Minibinder design against RuvC

The target is the crossover junction endodeoxyribonuclease RuvC from Planctomycetota.

Target sequence: MAQEQRILGIDPGLTRTGYGVLHAQDGRTILDEGGVIATTTNDTLADRIHEIATEVKAVINDWKPSVMVIEQVFSLGKNPKSAILMAHVRGALLALARQERLRVVHYKPTQIKKLLTGSGRANKEQMQLVVKAELGLTEVPRPHDVADALAIALCHLHTTCADIEAA

Starting minibinder sequence: MRPEPPRWRISSEIASRLRRIFRDGARDAEELEAKLREVLRDRSDESREEALAEIFRAASRGGLVYFETSGRYFFFASERFRRRRRRR

Modelled complex:
């Protein structure tokens, strides 16, 4: 039977992509790894995307998560150039997830905030404190991109227990 | 400016080996130390002992240990090492 033993959370970005791997065990949430993949504007778009996908694939190979949870970056506001660049990264990571046979789930930023804090308007610091508390850590993970990716993964754990809202 | 935590620069190969150690765990602290020493054997004695001390300090307190490869910063949580002490 399919088990969601490990969850890979992704906060996509061309310059900085955050990721986090966690799982639930005995009613507790355990942090396995977090990190940031940084790329440079000196590299081509294709090379930057390749580096991100390569590093995420290594994380998948080592932890063997069953699901990739990724932030939905497109409520399609007023920044089409930024949205297009993020879409390139998202597209590559979605293809990778399916190649590695991971389920893919995504959430809007306001969904993540509301599920974790009770408010869709929580600020970065509030989100970081929730991540720290939920994972039983003595410090907020750094840099903040990691905390963001972990929040995305934690959000999914909350919804799988309740299964109340469509993602 | 927030200060950056200490990070040990390692190769991608060493990072993968560390991931597998942290994923699979160890029976006890002695086995864990032996595995870590073998992965870190090419570092200077001082650098290796600093990394080991930080790993075991984090394990005892639920802290984080940070590593860096080219283009990636990452850390491992120590929660699983505390839990292994309780499986008896």
């Amino acid at each position: 039977m399919a088990q969601e033993q490990r969850i890979l959370g992704i906060d996509p970005g061309l310059t900085r992509t955050g990721y986090g791997v966690l799982h639930a065990q005995d009613g507790r949430t355990i942090l396995d790894e977090g990190g940031v993949i940084a790329t440079t504007t000196n590299d081509t778009l294709a090379d930057r995307i390749h580096e991100i996908a390569t590093e995420v694939k290594a994380v998948i190979n080592d932890w063997k998560p069953s699901v990739m949870v990724i932030e939905q970056v497109f409520s399609l506001g007023k920044n089409p150039k930024s949205a297009i660049l993020m879409a390139h990264v998202r597209g590559a990571l979605l293809a990778l997830a399916r190649q590695e046979r991971l389920r893919v789930v995504h959430y809007k930023p306001t969904q993540i905030k509301k599920l974790l804090t009770g408010s869709g308007r929580a600020n970065k610091e509030q989100m970081q404190l929730v991540v720290k508390a939920e994972l039983g850590l003595t410090e907020v993970p750094r840099p903040h991109d990691v905390a963001d990716a972990l929040a995305i993964a934690l959000c999914h754990l909350h919804t799988t227990c309740a299964d109340i809202e469509a993602a | 400016m927030r200060p950056e935590p200490p990070r040990w620069r390692i190769s991608s190969e060493i990072a993968s080996r560390l991931r597998r150690i942290f994923r699979d765990g160890a029976r006890d602290a002695e086995e864990l130390e032996a595995k870590l020493r073998e992965v870190l054997r090419d570092r200077s004695d001082e650098s290796r002992e600093e990394a080991l001390a930080e790993i075991f300090r984090a394990a005892s307190r639920g802290g984080l240990v940070y590593f860096e490869t080219s283009g990636r910063y990452f850390f491992f949580a120590s929660e699983r090492f505390r839990r292994r002490r309780r499986r008896r």

All structures and binding outcomes here are computed predictions, not measurements.

For Ala29→Pro, the call is that predicted binding is essentially flat. Position 29 lies in the binder's second helix and makes no steady target contact as either residue. Binder Ala77 gains a backbone hydrogen bond with target Asp32, to no evident benefit. The starting sequence remains the working design.

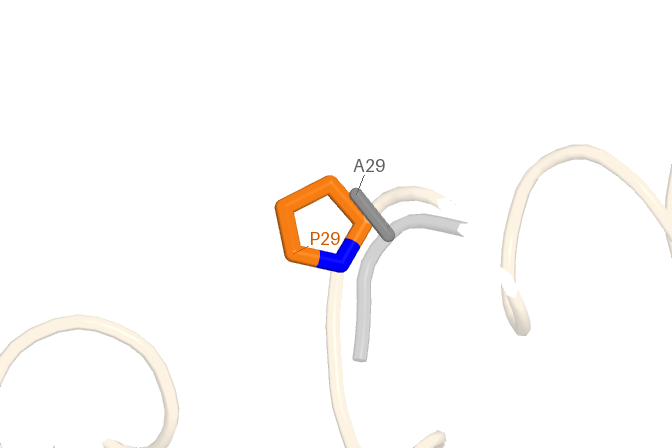
Ala29→Pro, with no target residue near enough to draw; close-ups show old side chains in gray, new ones in orange and target residues in blue. Dashes in these pictures mark polar contacts in a single prediction; the discussion ignores those that don't recur across predictions.

The modelled grip of the Tyr73→Gln variant on the target tightens. This residue, in the binder's second strand, keeps its backbone hydrogen bond with target Val36 and now also rests against target Pro143, which the flexible glutamine may reach more easily than a rigid ring. Binder Arg19 and Phe75 add packing on target Val59 and Glu33 respectively, and the Ala77 backbone bond appears here too. Gln73 enters the working design.

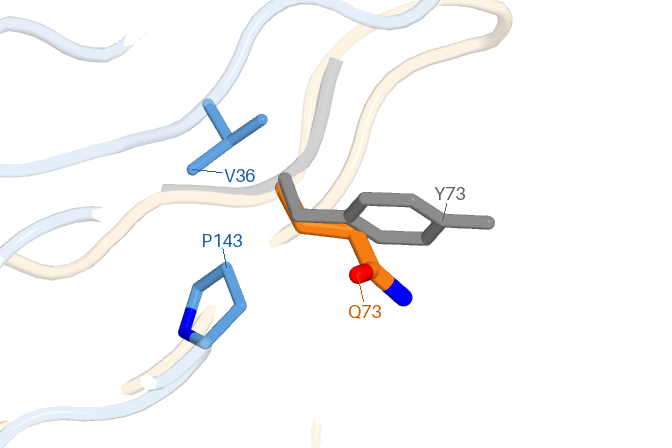
Tyr73→Gln with target Val36 and Pro143.

Once Gly71→Lys is in place, the binder is predicted to bind far more loosely. Gly71, in the loop leading into the second strand, makes a backbone hydrogen bond with target Ala38. The variant has no reliable bound structure, so contacts cannot say why lysine fares poorly in this particular sequence. The working design is unchanged.

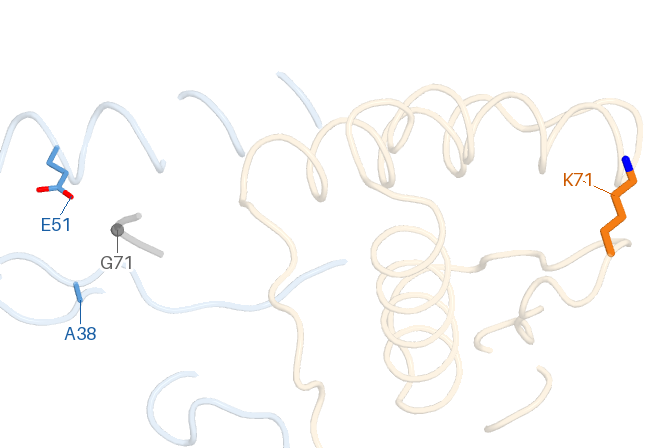
Gly71→Lys overlaid on the earlier design's pose, with target Ala38 and Glu51.

Here Gln73→Ser is examined, and predicted binding is diminished by it. The backbone bond to target Val36 survives, but the contact with target Pro143 goes, as does the packing of binder Phe75 on target Glu33. Serine is probably too short to reach the proline. Gln73 stays.

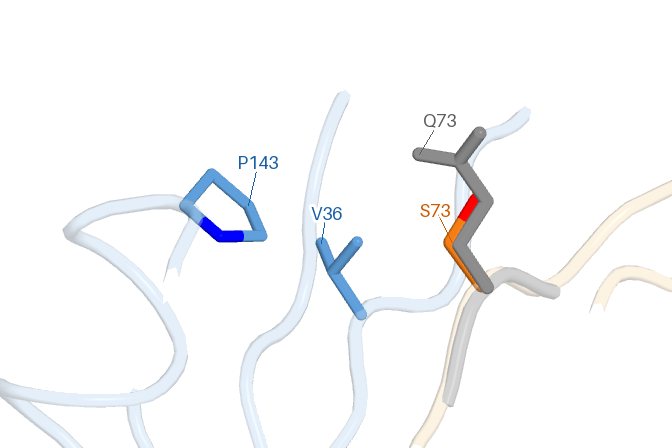
Gln73→Ser with target Val36 and Pro143.

The combination Arg72→Val + Phe75→Ala + Glu79→Gln improves predicted affinity. In the second strand, Val72 gives up arginine's hydrogen bond to target Tyr19 and its salt bridges with target Glu33 and Glu55, but packs against target Tyr19, Ile37 and Glu55. Ala75 keeps the backbone bond to target Gly34 while shedding the ring's contacts with target Leu31, Glu33, Gly34, Pro141 and Val146. In the following loop, Gln79 loses a salt bridge with target Arg28 and contact with target Ile30.

Binder Phe74 newly touches target Glu33, while binder Arg19, Tyr66 and Gln73 lose packing on target Val59, Arg142 and Pro143 respectively. These contacts do not explain the gain. Smaller side chains, including the strand-favoring valine, may help the strand settle, but no mutation can be credited separately. All three join the working design.

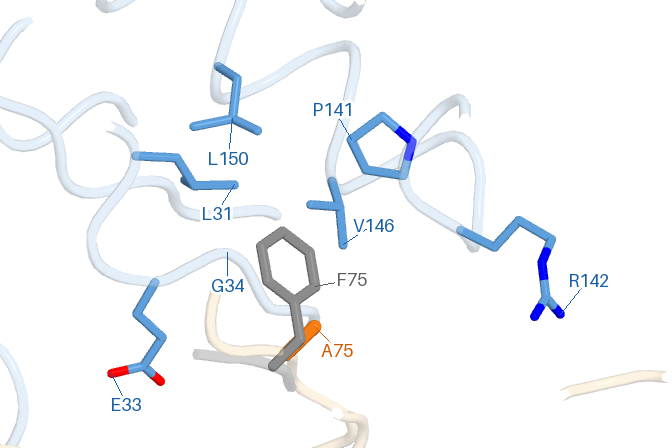
Phe75→Ala with target Leu31, Glu33, Gly34, Pro141, Arg142, Val146 and Leu150.

Introduced into the binder, Leu64→Arg + Phe76→Arg gives a predicted affinity that is severely compromised. Leu64, in the first strand, lies against target Leu137 and Pro141, and Phe76, in the second, against target Glu33 and Trp63. No credible complex emerges for the variant. Charged groups plausibly suit these largely nonpolar contacts poorly, though either mutation could be responsible. Neither is kept.

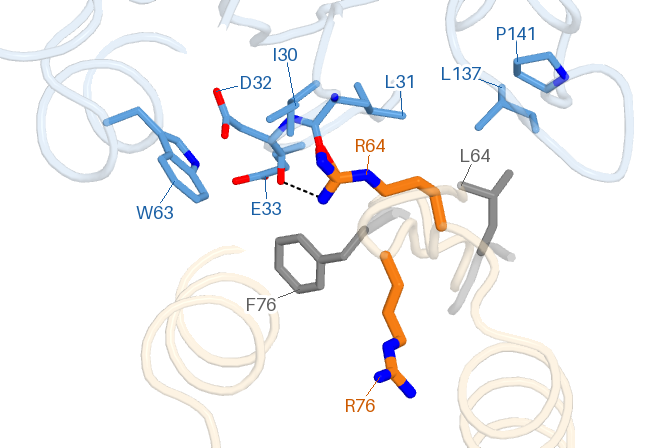
Leu64→Arg + Phe76→Arg with target Ile30, Leu31, Asp32, Glu33, Trp63, Leu137 and Pro141.

The call for Arg19→Ile + Arg82→Lys is that predicted binding is sharply down. Arg19 extends from the binder's first helix to pack on target Glu33, Asp62 and Trp63, forming salt bridges with both acids. Arg82, a loop residue, has no steady target contact. The variant cannot be placed on the target with confidence. Losing the charge and reach of Arg19 is the likelier cause, although the paired change leaves that unproven. Both arginines stay.

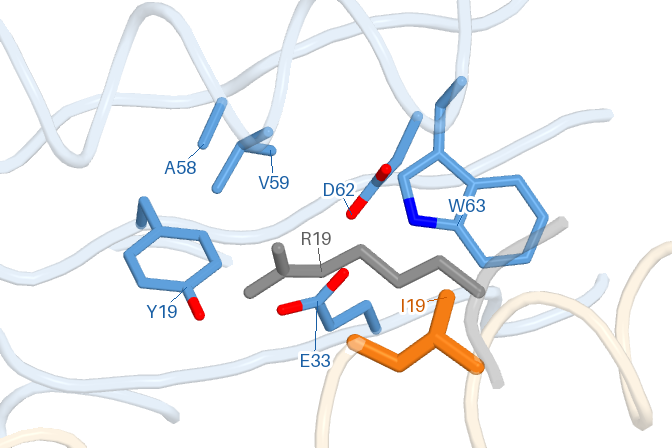
Arg19→Ile with target Tyr19, Glu33, Ala58, Val59, Asp62 and Trp63.

The modelled grip of the Arg20→Gln + Arg23→Lys + Val72→Ile variant loosens greatly. In the first helix, neutral Gln20 loses the salt bridge to target Asp62, whereas Lys23 preserves arginine's hydrogen bond to that residue's backbone and its packing on target Trp63. Ile72 touches the same target residues as valine, and binder Pro3 gains a backbone hydrogen bond to target Arg142. The missing salt bridge is the visible suspect, but a poorer fit at 23 or 72 could contribute. The working design stands.

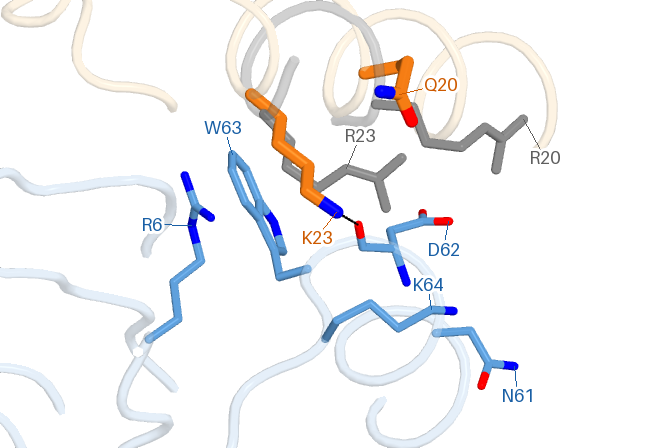
Arg20→Gln + Arg23→Lys with target Arg6, Asn61, Asp62, Trp63 and Lys64.

With Ser16→Arg in place, the binder is expected to bind more loosely. Ser16, also in the first helix, hydrogen-bonds to target Asp62. Arginine merely lies against that residue, and binder Arg20 loses its salt bridge to it. Another long, positive side chain apparently crowds an acid that already has partners. Ser16 is retained.

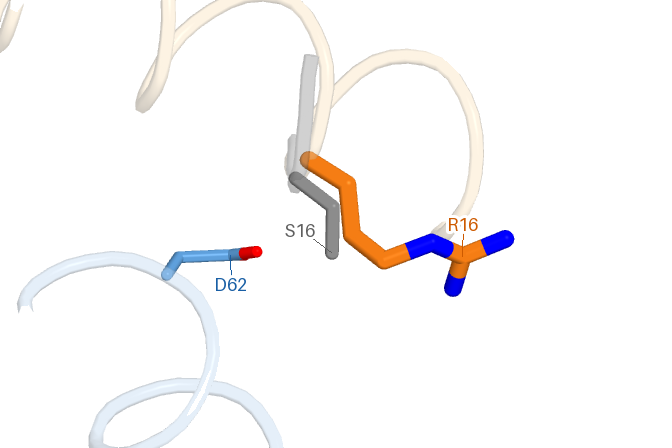
Ser16→Arg with target Asp62.

Here Gly71→Lys + Phe76→Leu is examined, and predicted binding is enhanced by it. Lys71 keeps the backbone bond to target Ala38, packs along target Glu51 and Glu55, and forms a salt bridge with Glu51, a natural match for an acidic helix face. Leu76 stays against target Glu33 but no longer reaches target Trp63. Binder Ala77 gains a backbone bond with target Asp32.

The same lysine fares badly in the earlier design, so its effect appears to depend on context. Leu76 or the intervening changes at 72, 75 and 79 could make the difference; replacing Arg72, for instance, removes a neighboring positive charge. Both mutations enter the working design.

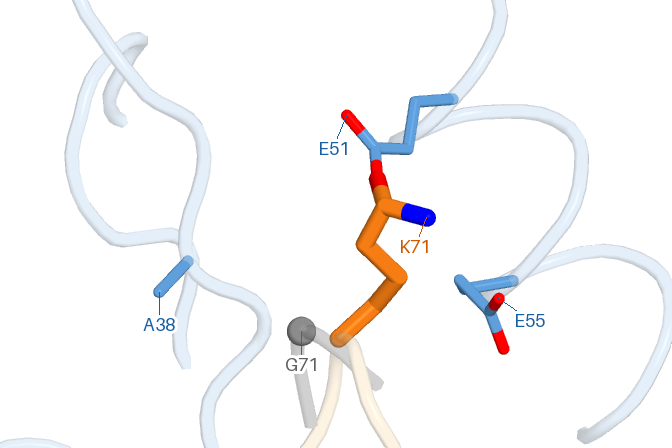
Gly71→Lys with target Ala38, Glu51 and Glu55.

A single mutation, Ala77→Ser, improves predicted affinity. At the end of the second strand, serine preserves alanine's packing on target Leu31 and backbone bond with target Asp32, and adds a hydrogen bond to the Leu31 backbone. Binder Gln79 now bonds to the backbones of target Leu31 and Leu135. A small hydroxyl seems well placed to secure this end of the strand. Meanwhile binder Pro5 leaves target Arg142, and binder Arg80 trades one like-charged neighbor, target Arg28, for another, target Arg6. Ser77 is carried forward.

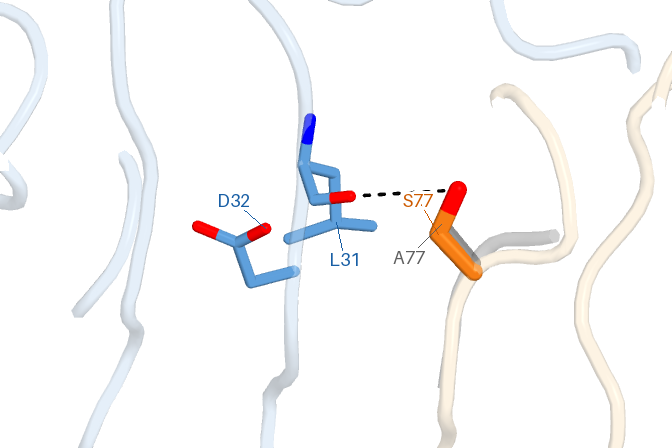
Ala77→Ser with target Leu31 and Asp32.

Introduced into the binder, Arg83→Ala gives a predicted affinity that is about conserved. Neither residue makes steady target contact from this spot in the arginine-rich tail, which likely explains the indifference. The working design keeps Arg83.

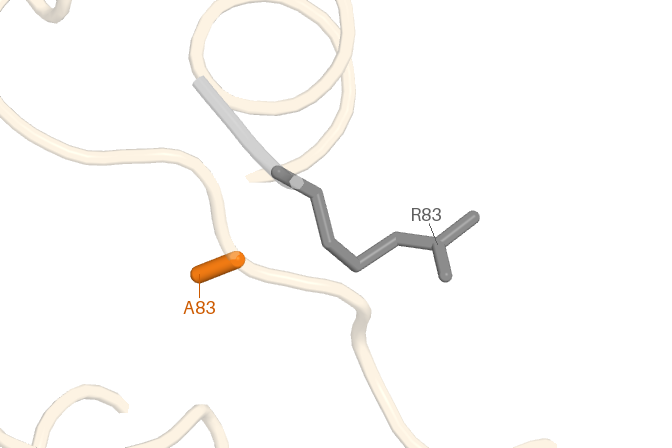
Arg83→Ala, with the earlier binder overlaid on the new pose and no target residue near enough to draw.

For Pro3→Gly, the call is that predicted binding is roughly flat. This loop position near the binder's N-terminus has no lasting target contact before or after. Binder Pro5 returns to target Arg142 without a clear effect. Pro3 stays.

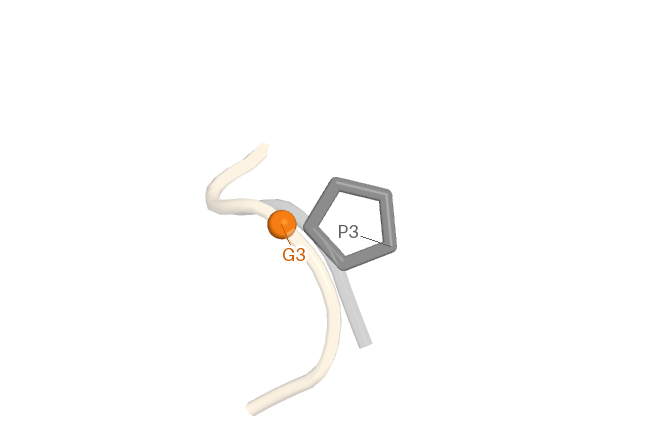
Pro3→Gly, with no target residue near enough to draw.

The modelled grip of the Phe22→Ile + Arg82→Glu variant loosens. Phe22, in the first helix, has no steady target contact, while Ile22 touches target Trp63. Position 82 remains out of contact. Binder Arg80 gains a hydrogen bond to target His23 and a salt bridge with target Asp32, but binder Arg2 approaches the like-charged target Arg142. Binder Lys71, Val72 and Gln79 also lose, respectively, packing on target Glu51, packing on target Ile37 and the bond to target Leu31. Those losses along the strand may outweigh the gains. Neither mutation is kept.

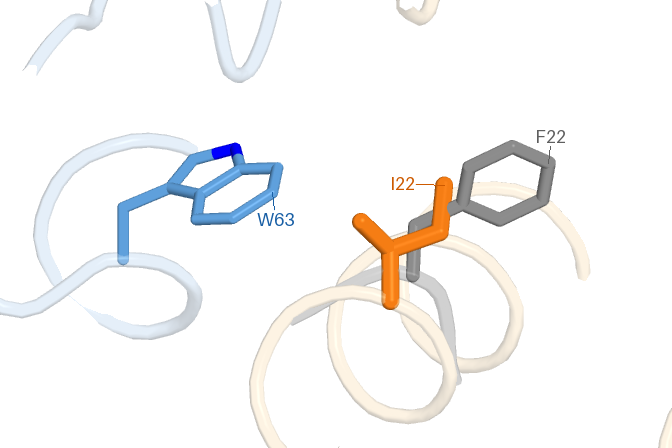
Phe22→Ile with target Trp63.

Once Pro3→Gly + Arg80→Ser + Arg83→Ala is in place, the binder is expected to bind much as before. Gly3 makes no steady contact, Ser80 only grazes target Ile30, and Ala83 brushes target Gln25 and Arg28. The like-charge pairing of binder Arg80 with target Arg6 disappears, but another arises between binder Arg7 and target Arg142. These loop positions seem to contribute little, and the working design is unchanged.

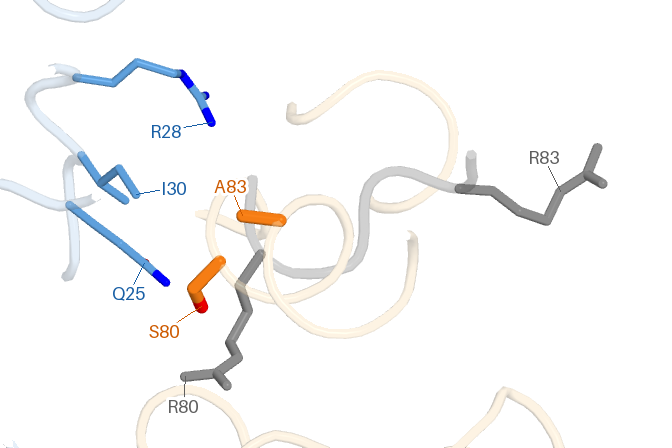
Arg80→Ser + Arg83→Ala with target Gln25, Arg28 and Ile30.

Here Phe22→Glu is examined, and predicted binding is diminished by it. Like isoleucine, glutamate touches target Trp63, and binder Val72 again loses target Ile37, although binder Leu64 gains contact with target Leu31. Since two such different replacements disturb the same distant contact, Phe22 may support the binder's own fold and so help position the strand. It stays.

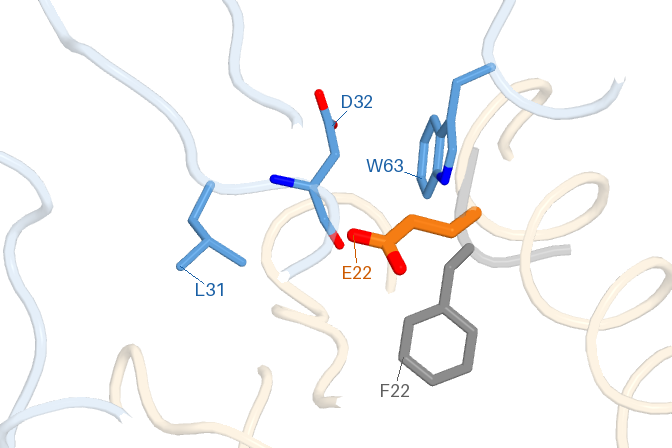
Phe22→Glu with target Leu31, Asp32 and Trp63.

The combination Arg2→His + Arg7→Glu + Phe74→Glu greatly weakens predicted affinity. In the N-terminal loop, Arg2 has no steady contact and Arg7 only skims target Arg142 and Pro143. Phe74, in the second strand, packs on target Glu33. The variant yields no trustworthy bound arrangement. Putting an acid beside Glu33 in place of a nonpolar ring is a plausible cause, but it is not tested alone. All three mutations are dropped.

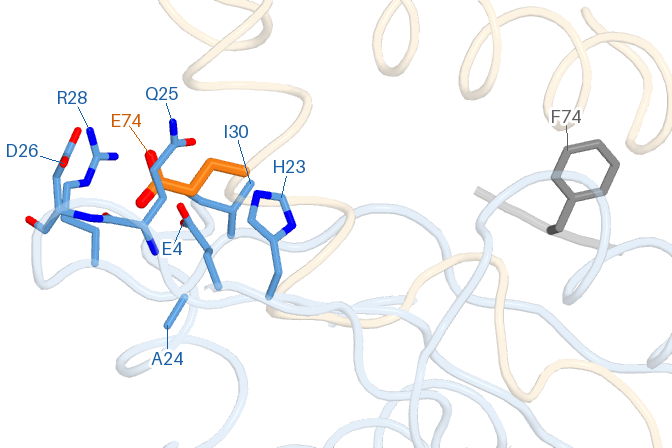
Phe74→Glu overlaid on the earlier design's pose, with target Glu4, His23, Ala24, Gln25, Asp26, Arg28 and Ile30.

Introduced into the binder, Arg19→Ala gives a predicted affinity that is badly compromised. The salt bridges with target Glu33 and Asp62 and the packing on target Trp63 all vanish, and the binder shifts on the target. This lone mutation supports the inference that Arg19 anchors the first helix, in agreement with the Ile19 design. Arg19 is retained.

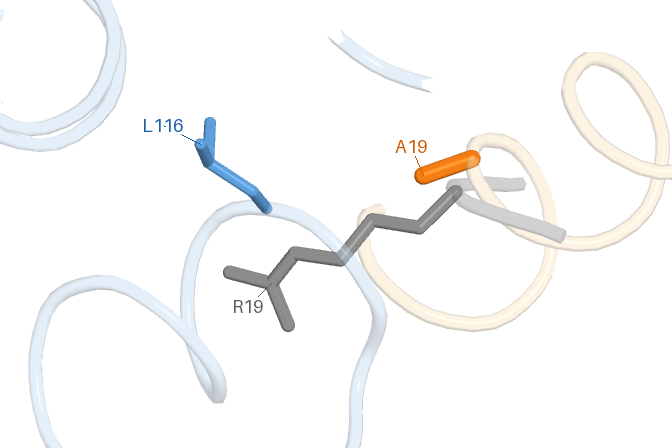
Arg19→Ala, with the earlier binder overlaid on the new pose and target Leu116 drawn.

The best design overall carries Gly71→Lys + Arg72→Val + Tyr73→Gln + Phe75→Ala + Phe76→Leu + Ala77→Ser + Glu79→Gln. It is predicted to bind far better than the starting design, with a confidently modelled interface.

Final sequence: MRPEPPRWRISSEIASRLRRIFRDGARDAEELEAKLREVLRDRSDESREEALAEIFRAASRGGLVYFETSKVQFALSSQRFRRRRRRR

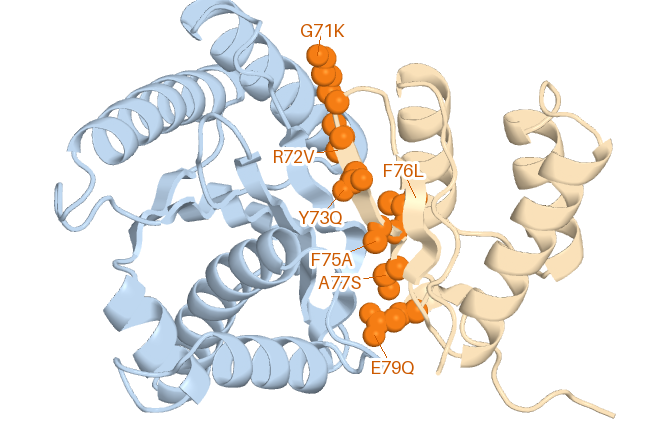
The final complex, with the target in pale blue, the binder in pale orange and side chains that differ from the start as orange spheres.

On this target, the predictions favor a binder strand paired with the target's, with backbone bonds from binder positions 71, 73, 75 and 77 to target Ala38, Val36, Gly34 and Asp32. They prefer glutamine over tyrosine or serine at 73, and serine over alanine at 77, where it bonds to the target Leu31 backbone alongside binder Gln79. Compact Val72 and Ala75, nonpolar Leu76, and Lys71 facing target Glu51 are favored in combination, with the lysine dependent on its surroundings.

The predictions also favor a helix that meets target Glu33, Asp62 and Trp63. This calls above all for the long, positive Arg19, accompanied by a small hydrogen-bonding Ser16 and probably Arg20 and Arg23, with Phe22 left intact. They argue against short nonpolar residues at 19, arginine at 16 and, on evidence from combined mutations only, charges at the nonpolar positions 64, 74 and 76. The changes tried at binder positions 3, 29, 80 and 83 make little predicted difference.